# Nanobody variants against acetolactate synthase small subunit

The target was the acetolactate synthase small subunit from Rhizobiaceae.

Target sequence: MLIQQLPDEPVAGAIIVKLYRYGDEVRGYVRQVVDPSKDDVIFPGEEMEPEAAFRLAEAHSRGEAPIYVELVEDVQWDSNWGTLIS

Starting nanobody, numbered sequentially along the chain: QVQLQESGGGLVQAGGSLRLSCTTSGFFFGGKSMSWFRQAPGEEREFVGAISGSDGRTDYADSVKGRFTISRDNAKNTFYLQMNSLKTEDTAVYYCAKGKGYFLFGNIHYYQYWGQGTQVTVSS

In silico complex, binder last:
């Protein structure tokens, strides 16, 4: 799966996986940009491990919406998640 | 750029009331959600409550339900936290915080922007 880093202004419909550090672990959540004038949609559920977050993002993308990743707190990319392209 | 500034903190006796304000700039205020957090000395920031941008729904931590009310004034780009029946355990620095959506969880990683905080001290 090819994944791009989050741009400054993602298009409506974009699905965003945010990954952050929680202790020694990496966790994440998934959101979708629906309408720039409103809140994003936060997909239900608790924070999840990165592989689960990407599976959820892929399911909601349905092969149409772009998927971006936001890495914070010096989270290092893991090739098991996919191929990160700049 | 997005800026949040809290005001209205101070010293108040237990049982008293105080209203905090969060003035915002750098984003379209209408349709946006906002949350209040607090941090007591030596503790982590804890969720106090939130107001939804889409329908104005409010939700609160159990410790403050029935005593605290969140509201907004779109014309002034300002969110409010009305605190009634204050207790000494409400003593904390209070923060307003903004994320990308309406969050009911206390995970600070959901929030990208924070004010500098305003001190509330409740004396017995």
């Amino acid at each position: 799966m090819l994944i791009q880093q989050l741009p400054d202004e993602p298009v409506a419909g974009a699905i965003i996986v945010k990954l952050y550090r929680y202790g020694d672990e990496v966790r994440g959540y998934v959101r979708q940009v629906v309408d720039p004038s409103k809140d994003d949609v936060i997909f239900p559920g608790e924070e999840m491990e990165p592989e689960a977050a990407f599976r959820l993002a892929e399911a909601h993308s349905r092969g149409e919406a772009p998927i971006y990743v936001e890495l914070v707190e010096d989270v290092q990319w893991d090739s098991n998640w996919g191929t990160l392209i700049s | 750029q997005v800026q949040l500034q809290e005001s209205g903190g101070g010293l108040v006796q237990a049982g008293g009331s105080l209203r905090l304000s969060c003035t915002t700039s750098g984003f379209f205020f209408g349709g946006k959600s906002m949350s209040w957090f607090r941090q007591a000395p030596g503790e982590e920031r804890e969720f106090v409550g939130a107001i939804s941008g889409s329908d104005g729904r409010t939700d609160y931590a159990d410790s403050v339900k029935g005593r605290f009310t969140i509201s907004r004034d779109n014309a002034k780009n300002t969110f409010y936290l009305q605190m009634n029946s204050l207790k000494t355990e409400d003593t904390a620095v209070y923060y307003c915080a903004k994320g990308k959506g309406y969050f009911l969880f206390g995970n600070i990683h959901y929030y990208q922007y924070w004010g500098q905080g305003t001190q509330v001290t409740v004396s017995s």

However plausible, all structures and binding effects here were computed, not measured.

## CDR3 and the target's strands

The first variant changed three residues in the binder's CDR3 loop: lysine 100 to phenylalanine, tyrosine 110 to alanine and glutamine 112 to aspartate. Their original contacts could not be reliably assigned. Given these edits, the model expected improved binding, and this became the best design so far.

Binder Phe100 lay against target Lys18, Tyr29, Arg31 and Ile42 and shared a backbone hydrogen bond with target Asp40. Binder Ala110 touched target Tyr29, while binder Asp112 formed a salt bridge with target Arg31, despite the target's like-charged Glu70 nearby. Removing a positive charge and adding a negative one may have suited this basic patch, though no edit was isolated.

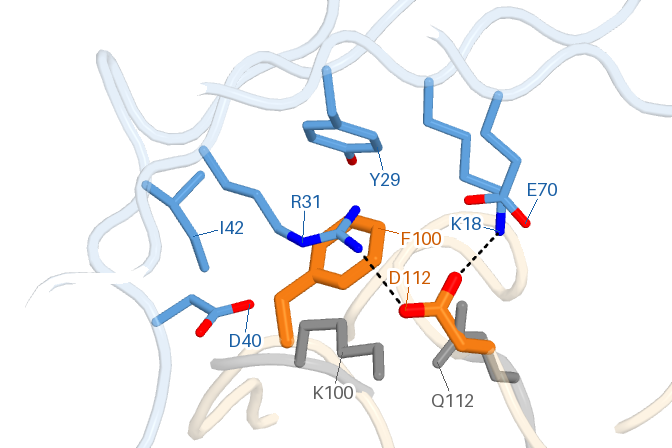
Lysine 100 to phenylalanine and glutamine 112 to aspartate (old side chains gray, new orange), with target Lys18, Arg31 and Glu70 in blue. Throughout, dashed lines are the polar contacts of just the one model drawn; some don't hold up in repeat predictions, and the text doesn't count them.

Next came aspartate 112 to tryptophan, at the residue paired with target Arg31. The model suggested that this greatly hindered recognition, and it found no reliable placement. Lost charge pairing, added bulk or both were probably responsible.

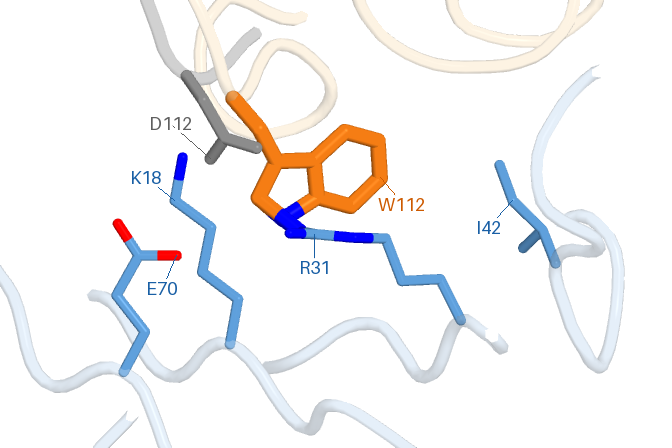
Aspartate 112 to tryptophan, beside target Lys18, Arg31 and Glu70.

Glycine 101 to phenylalanine came with asparagine 107 to leucine. The glycine had grazed target Asp39 and Ile42, and the asparagine had rested on target Tyr29. The predicted verdict was a severely impaired binder, with no dependable contacts. The loop may have needed glycine's small size or flexibility, though the leucine could also have contributed.

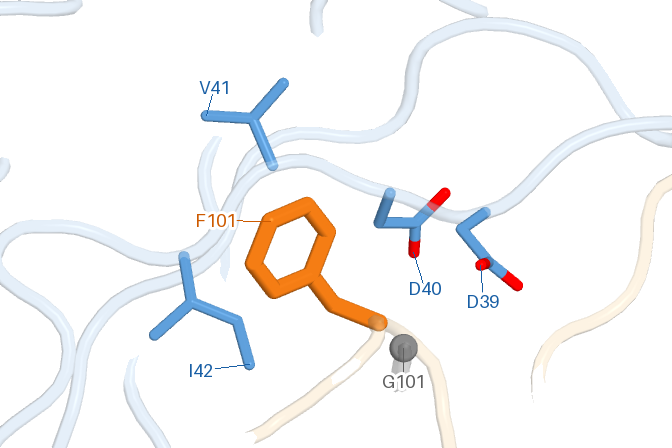
Glycine 101 to phenylalanine, near target Asp39 and Ile42.

## The target loop around Asp39 and Asp40

Another variant combined serine 33 to histidine, glycine 101 to arginine and histidine 109 to isoleucine. The serine had hydrogen-bonded to target Asp39, which the glycine brushed. The histidine had touched target Tyr20 and hydrogen-bonded to target Lys18 and Glu73. With these edits introduced, predicted affinity fell sharply. No convincing complex emerged, perhaps because polar contacts were disturbed in two places.

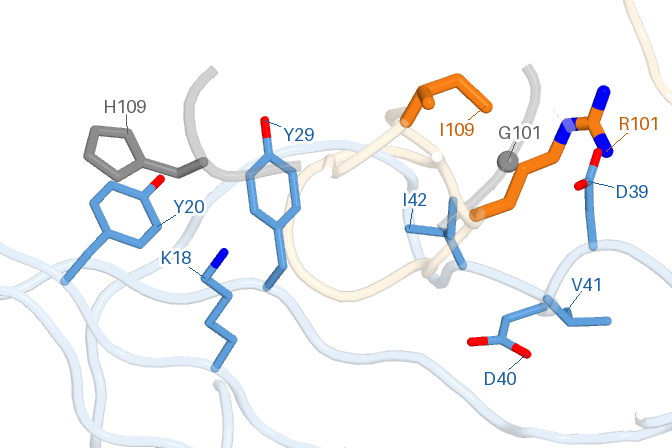
Histidine 109 to isoleucine and glycine 101 to arginine, overlaid on the earlier pose with target Tyr20 and Asp39.

Phenylalanine 100 to lysine was paired with phenylalanine 103 to arginine. The first ring had contacted target Lys18, Tyr29, Arg31 and Ile42, while the second just reached that isoleucine. According to the model, the pair likely diminished binding greatly, leaving the binder's position uncertain. Positive charges plausibly made poor substitutes for rings near the target's basic residues.

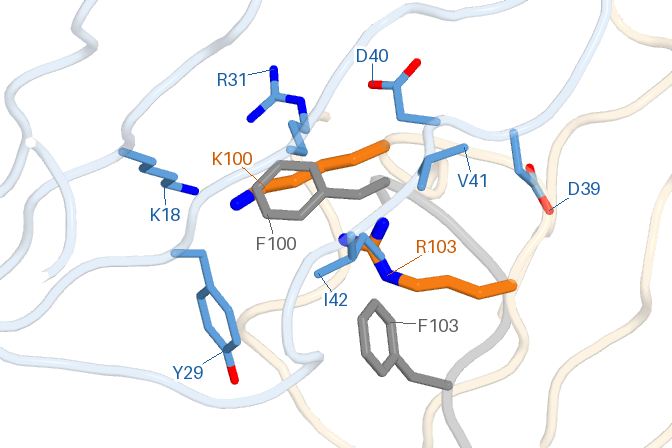
Phenylalanine 100 to lysine and phenylalanine 103 to arginine, overlaid on the earlier pose with target Lys18, Arg31 and Ile42.

Serine 33 to asparagine altered a CDR1 residue that held target Asp39 through both backbone and side chain. Given this edit alone, the model expected much weaker binding and could not settle on a placement. Asparagine can also donate hydrogen bonds, so serine's shorter reach probably mattered.

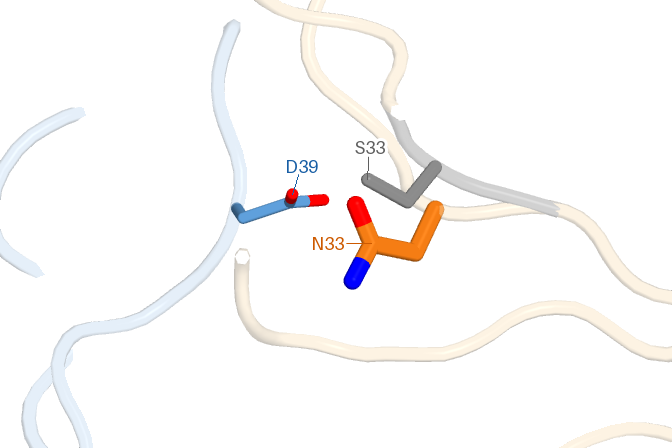
Serine 33 to asparagine, overlaid on the earlier pose beside target Asp39.

## The surface around target Tyr20 and Tyr29

Glycine 101 to asparagine accompanied histidine 109 to isoleucine. The glycine had skimmed target Asp39 and Ile42, and the histidine had met target Lys18, Tyr20 and Glu73. The model suggested that recognition was badly hindered, and offered no trustworthy structure. Every replacement of binder Gly101 had fared poorly, hinting at a constrained turn, but none was tested alone.

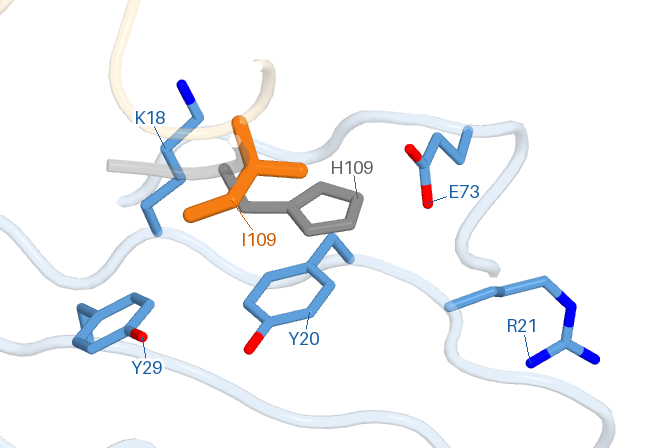
Histidine 109 to isoleucine, with target Lys18, Tyr20 and Glu73.

Phenylalanine 28 to threonine and asparagine 107 to phenylalanine changed residues that had grazed target Ser37 and rested on target Tyr29, respectively. The computed verdict was an improved binder, and both edits were carried forward.

Binder Thr28 settled against target Ser37, and binder Phe107 against target Tyr20, Tyr29 and Glu47. Binder Gly31 gained a backbone hydrogen bond with target Asp39, while binder Lys32 lost its bond to target Lys38. Binder Phe100 traded packing against target Lys18 and Tyr29 for Asp40. A closer fit of CDR1 may have helped, but neither edit could be credited separately.

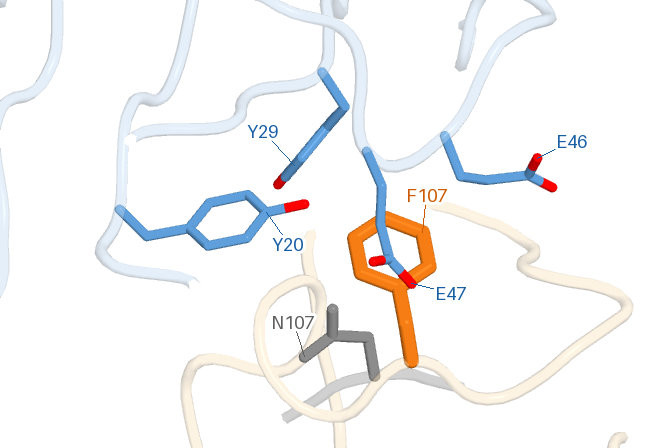
Asparagine 107 to phenylalanine, among target Tyr20, Tyr29 and Glu47.

Serine 33 to threonine and phenylalanine 107 to threonine replaced a partner of target Asp39 and the ring against target Tyr20, Tyr29 and Glu47. With both introduced, modelled affinity dropped steeply, and contacts could not be assigned. Threonine kept the hydroxyl at position 33, but its extra methyl may have crowded the site. The other edit's share was unknown.

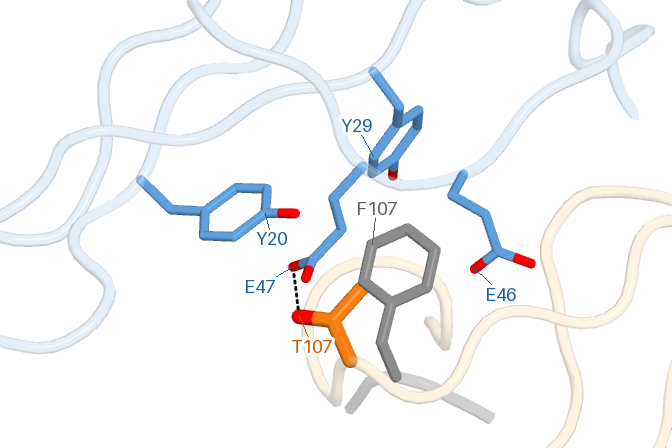
Phenylalanine 107 to threonine, near target Tyr20, Tyr29 and Glu47.

Phenylalanine 100 to tyrosine came with phenylalanine 103 to leucine. The former ring had lain against target Arg31 and Asp40, the latter against target Tyr29 and Ile42. From what the model said, the pair likely enhanced binding, and it became the best design so far. Both positions kept their partners, while binder Phe105 gained target Tyr29 and Glu47, and binder Phe107 gained target Arg21. The benefit may have come from CDR3 settling differently.

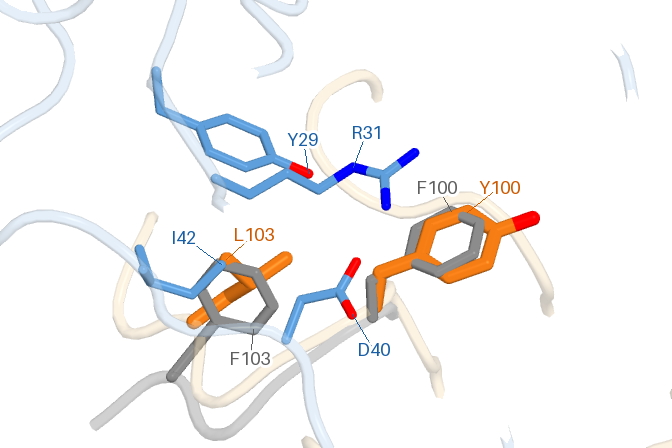
Phenylalanine 100 to tyrosine and phenylalanine 103 to leucine, with target Tyr29, Arg31, Asp40 and Ile42.

Glycine 53 to phenylalanine, in CDR2, was combined with histidine 109 to lysine. The glycine had brushed target Asp39, and the histidine had leaned on target Tyr20. Given these edits, the model expected greatly diminished binding.

Binder Lys109 formed a salt bridge with target Glu73, but binder Thr28 lost target Ser37, and binder Gly31 lost its bond to target Asp39. The bulky ring may have displaced CDR1, costing more than the salt bridge returned.

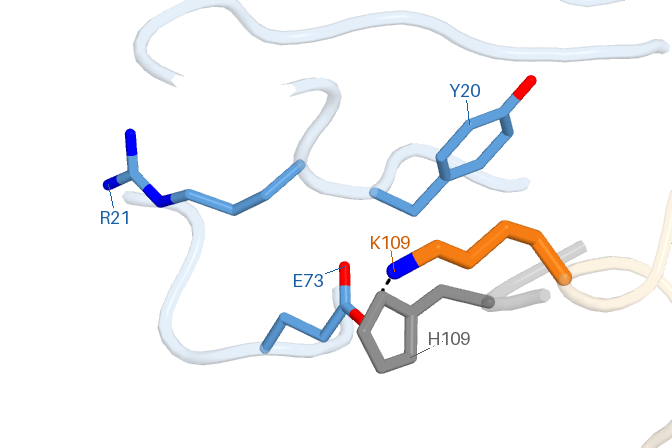
Histidine 109 to lysine, beside target Tyr20 and Glu73.

Glycine 31 to tyrosine and alanine 110 to tyrosine enlarged two small residues. Their backbones had bonded to target Asp39 and Lys18, respectively, and the alanine had also touched target Tyr20. The model suggested far poorer recognition, without a credible arrangement. Backbone bonds require close approach, which either ring might have blocked.

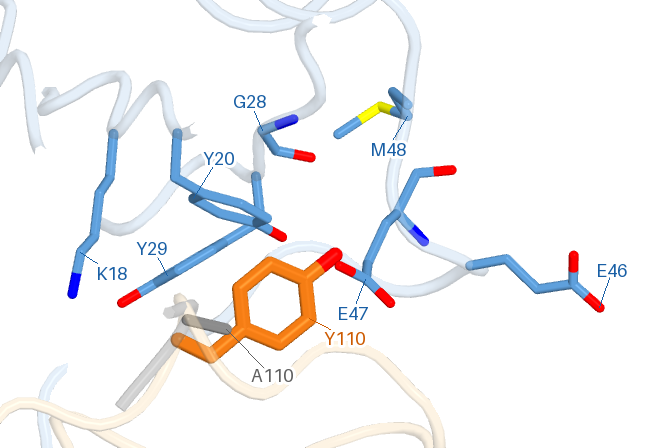
Alanine 110 to tyrosine, overlaid on the earlier pose with target Lys18, Tyr20 and Tyr29.

## CDR3 packing and the neighbouring CDR1 contacts

Tyrosine 100 to threonine changed the residue lying against target Arg31 and Asp40. The predicted verdict was a heavily impaired binder. Threonine kept those contacts, yet binder Leu103, Phe105 and Phe107 lost target Tyr29, Glu47 and Arg21, respectively. The ring therefore seemed to support the rest of the loop.

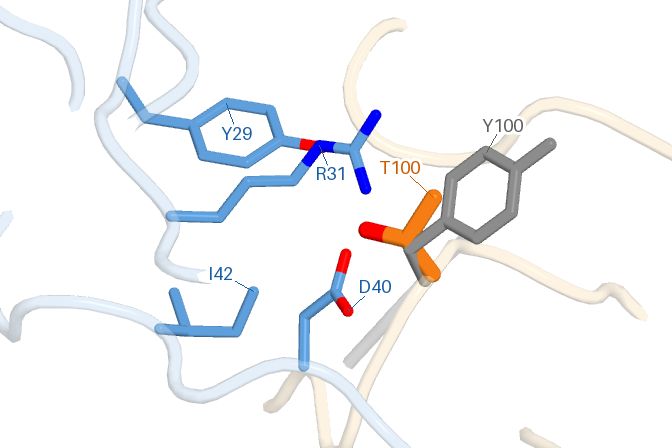
Tyrosine 100 to threonine, beside target Arg31 and Asp40.

Glycine 30 to asparagine was paired with leucine 103 to arginine. The glycine had just reached target Ser37, and the leucine had contacted target Tyr29 and Ile42. With these edits introduced, predicted affinity fell. Binder Asn30 still only grazed target Ser37, which binder Thr28 lost. Binder Arg103 kept target Ile42, but both it and binder Phe105 lost target Tyr29. A charged side chain probably suited this hydrophobic patch less well.

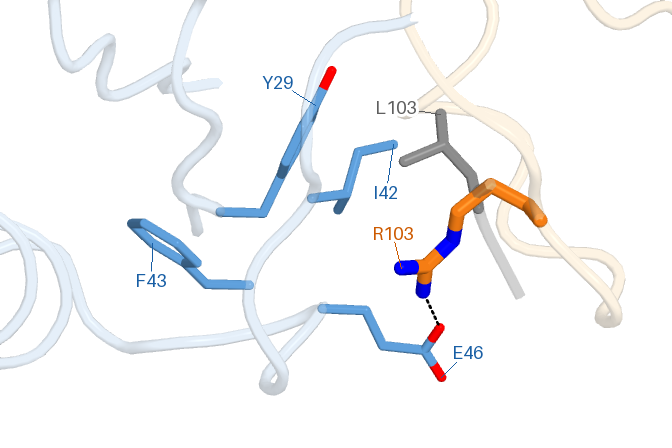
Leucine 103 to arginine, near target Tyr29 and Ile42.

The next variant combined tyrosine 100 to arginine, phenylalanine 105 to threonine and phenylalanine 107 to asparagine. In order, these rings had touched target Arg31 and Asp40; Tyr29, Glu46 and Glu47; and Tyr20, Arg21 and Tyr22. According to the model, binding was likely far weaker, and no placement was dependable. Lost aromatic packing was a plausible cause, though not necessarily at all three positions.

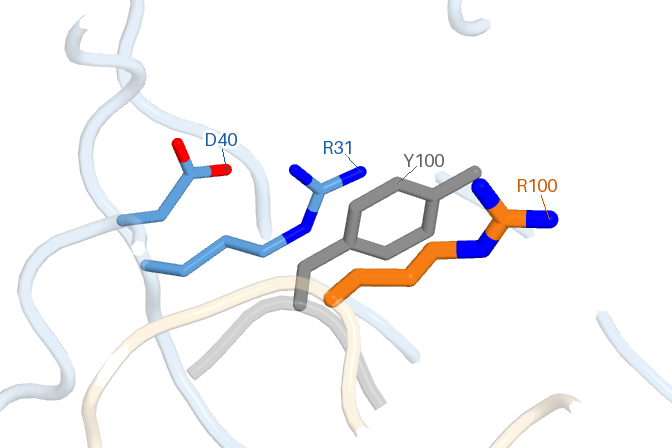
Tyrosine 100 to arginine, overlaid on the earlier pose with target Arg31 and Asp40.

Phenylalanine 107 to asparagine was then made alone, replacing the ring against target Tyr20, Arg21 and Tyr22. Given this edit, the model expected improved binding, making this the best design so far. Binder Asn107 still touched target Tyr20 and hydrogen-bonded to the backbone of target Arg21, which may have outweighed the lost packing. In hindsight, the preceding loss probably arose at binder position 100 or 105, and the earlier gain alongside Phe107 may have owed more to Thr28.

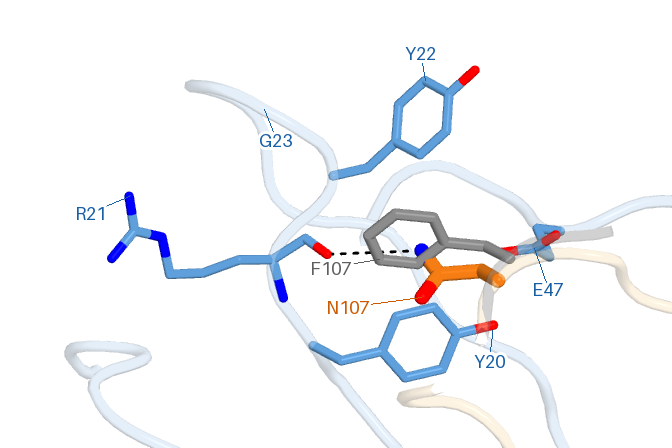
Phenylalanine 107 to asparagine, with target Tyr20, Arg21 and Tyr22.

Glycine 31 to serine, tyrosine 100 to lysine and phenylalanine 105 to serine came together. The glycine had bonded to target Asp39, the tyrosine had met target Arg31 and Asp40, and the phenylalanine target Tyr29, Glu46 and Glu47. The model suggested that recognition suffered severely, and it could not place the binder reliably. Losing two rings and putting lysine near target Arg31 were plausible causes.

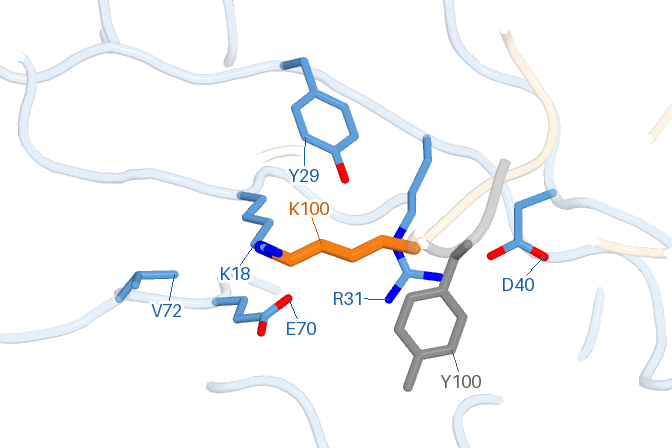
Tyrosine 100 to lysine, overlaid on the earlier pose with target Lys18, Arg31 and Asp40.

Glycine 31 to serine and serine 33 to threonine changed two hydrogen-bonding partners of target Asp39. The computed verdict was a greatly impaired binder, with no reliable structure. Even modest additions seemed too much for this site, although either edit could have been responsible.

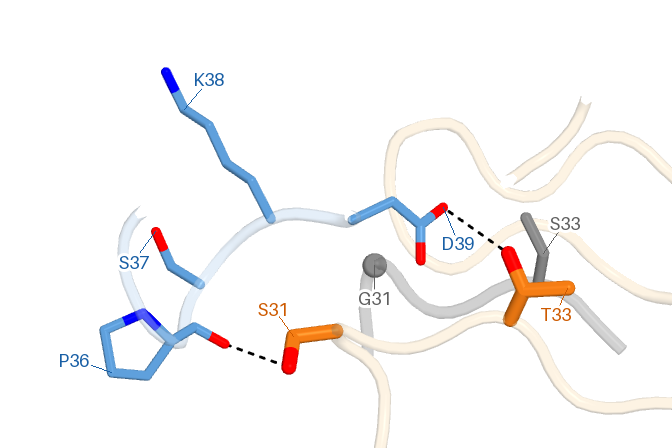
Glycine 31 to serine and serine 33 to threonine, beside target Pro36, Ser37, Lys38 and Asp39.

## The whole interface

The best design overall was the variant that restored Asn107 alone. It differed from the start by carrying Thr28, Tyr100, Leu103, Ala110 and Asp112, and was predicted to bind far better, with a confidently modelled interface.

Final sequence: QVQLQESGGGLVQAGGSLRLSCTTSGFTFGGKSMSWFRQAPGEEREFVGAISGSDGRTDYADSVKGRFTISRDNAKNTFYLQMNSLKTEDTAVYYCAKGYGYLLFGNIHAYDYWGQGTQVTVSS

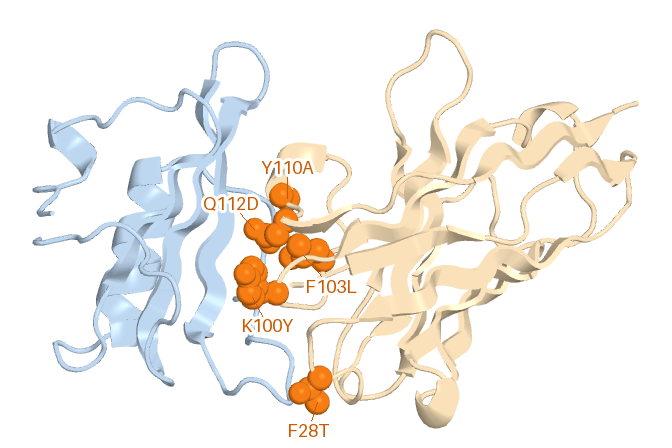
The final complex, with the target pale blue, the binder pale orange and side chains that differ from the start as orange spheres.

Against the target loop from Pro36 to Asp39, the predictions favored a compact CDR1. Binder Thr28 and Lys32 lay against target Ser37, while binder Gly31 and Ser33 hydrogen-bonded to target Asp39.

In CDR3, they favored an aromatic residue at 100 against target Arg31 and Asp40, and hydrophobic residues at 103 and 105 around target Tyr29. Around target Tyr20, the preferred set was a hydrogen-bonding asparagine at 107, histidine at 109 and a small residue at 110. Position 112 favored an acid, which finally paired with target Lys18.

The clearest things to avoid, each predicted from a single edit, were asparagine at binder position 33, threonine at 100 and tryptophan at 112. Combined edits argued more tentatively against positive charge at 100 or 103, small polar residues at 105, and added bulk at 31, 53, 101 or 110.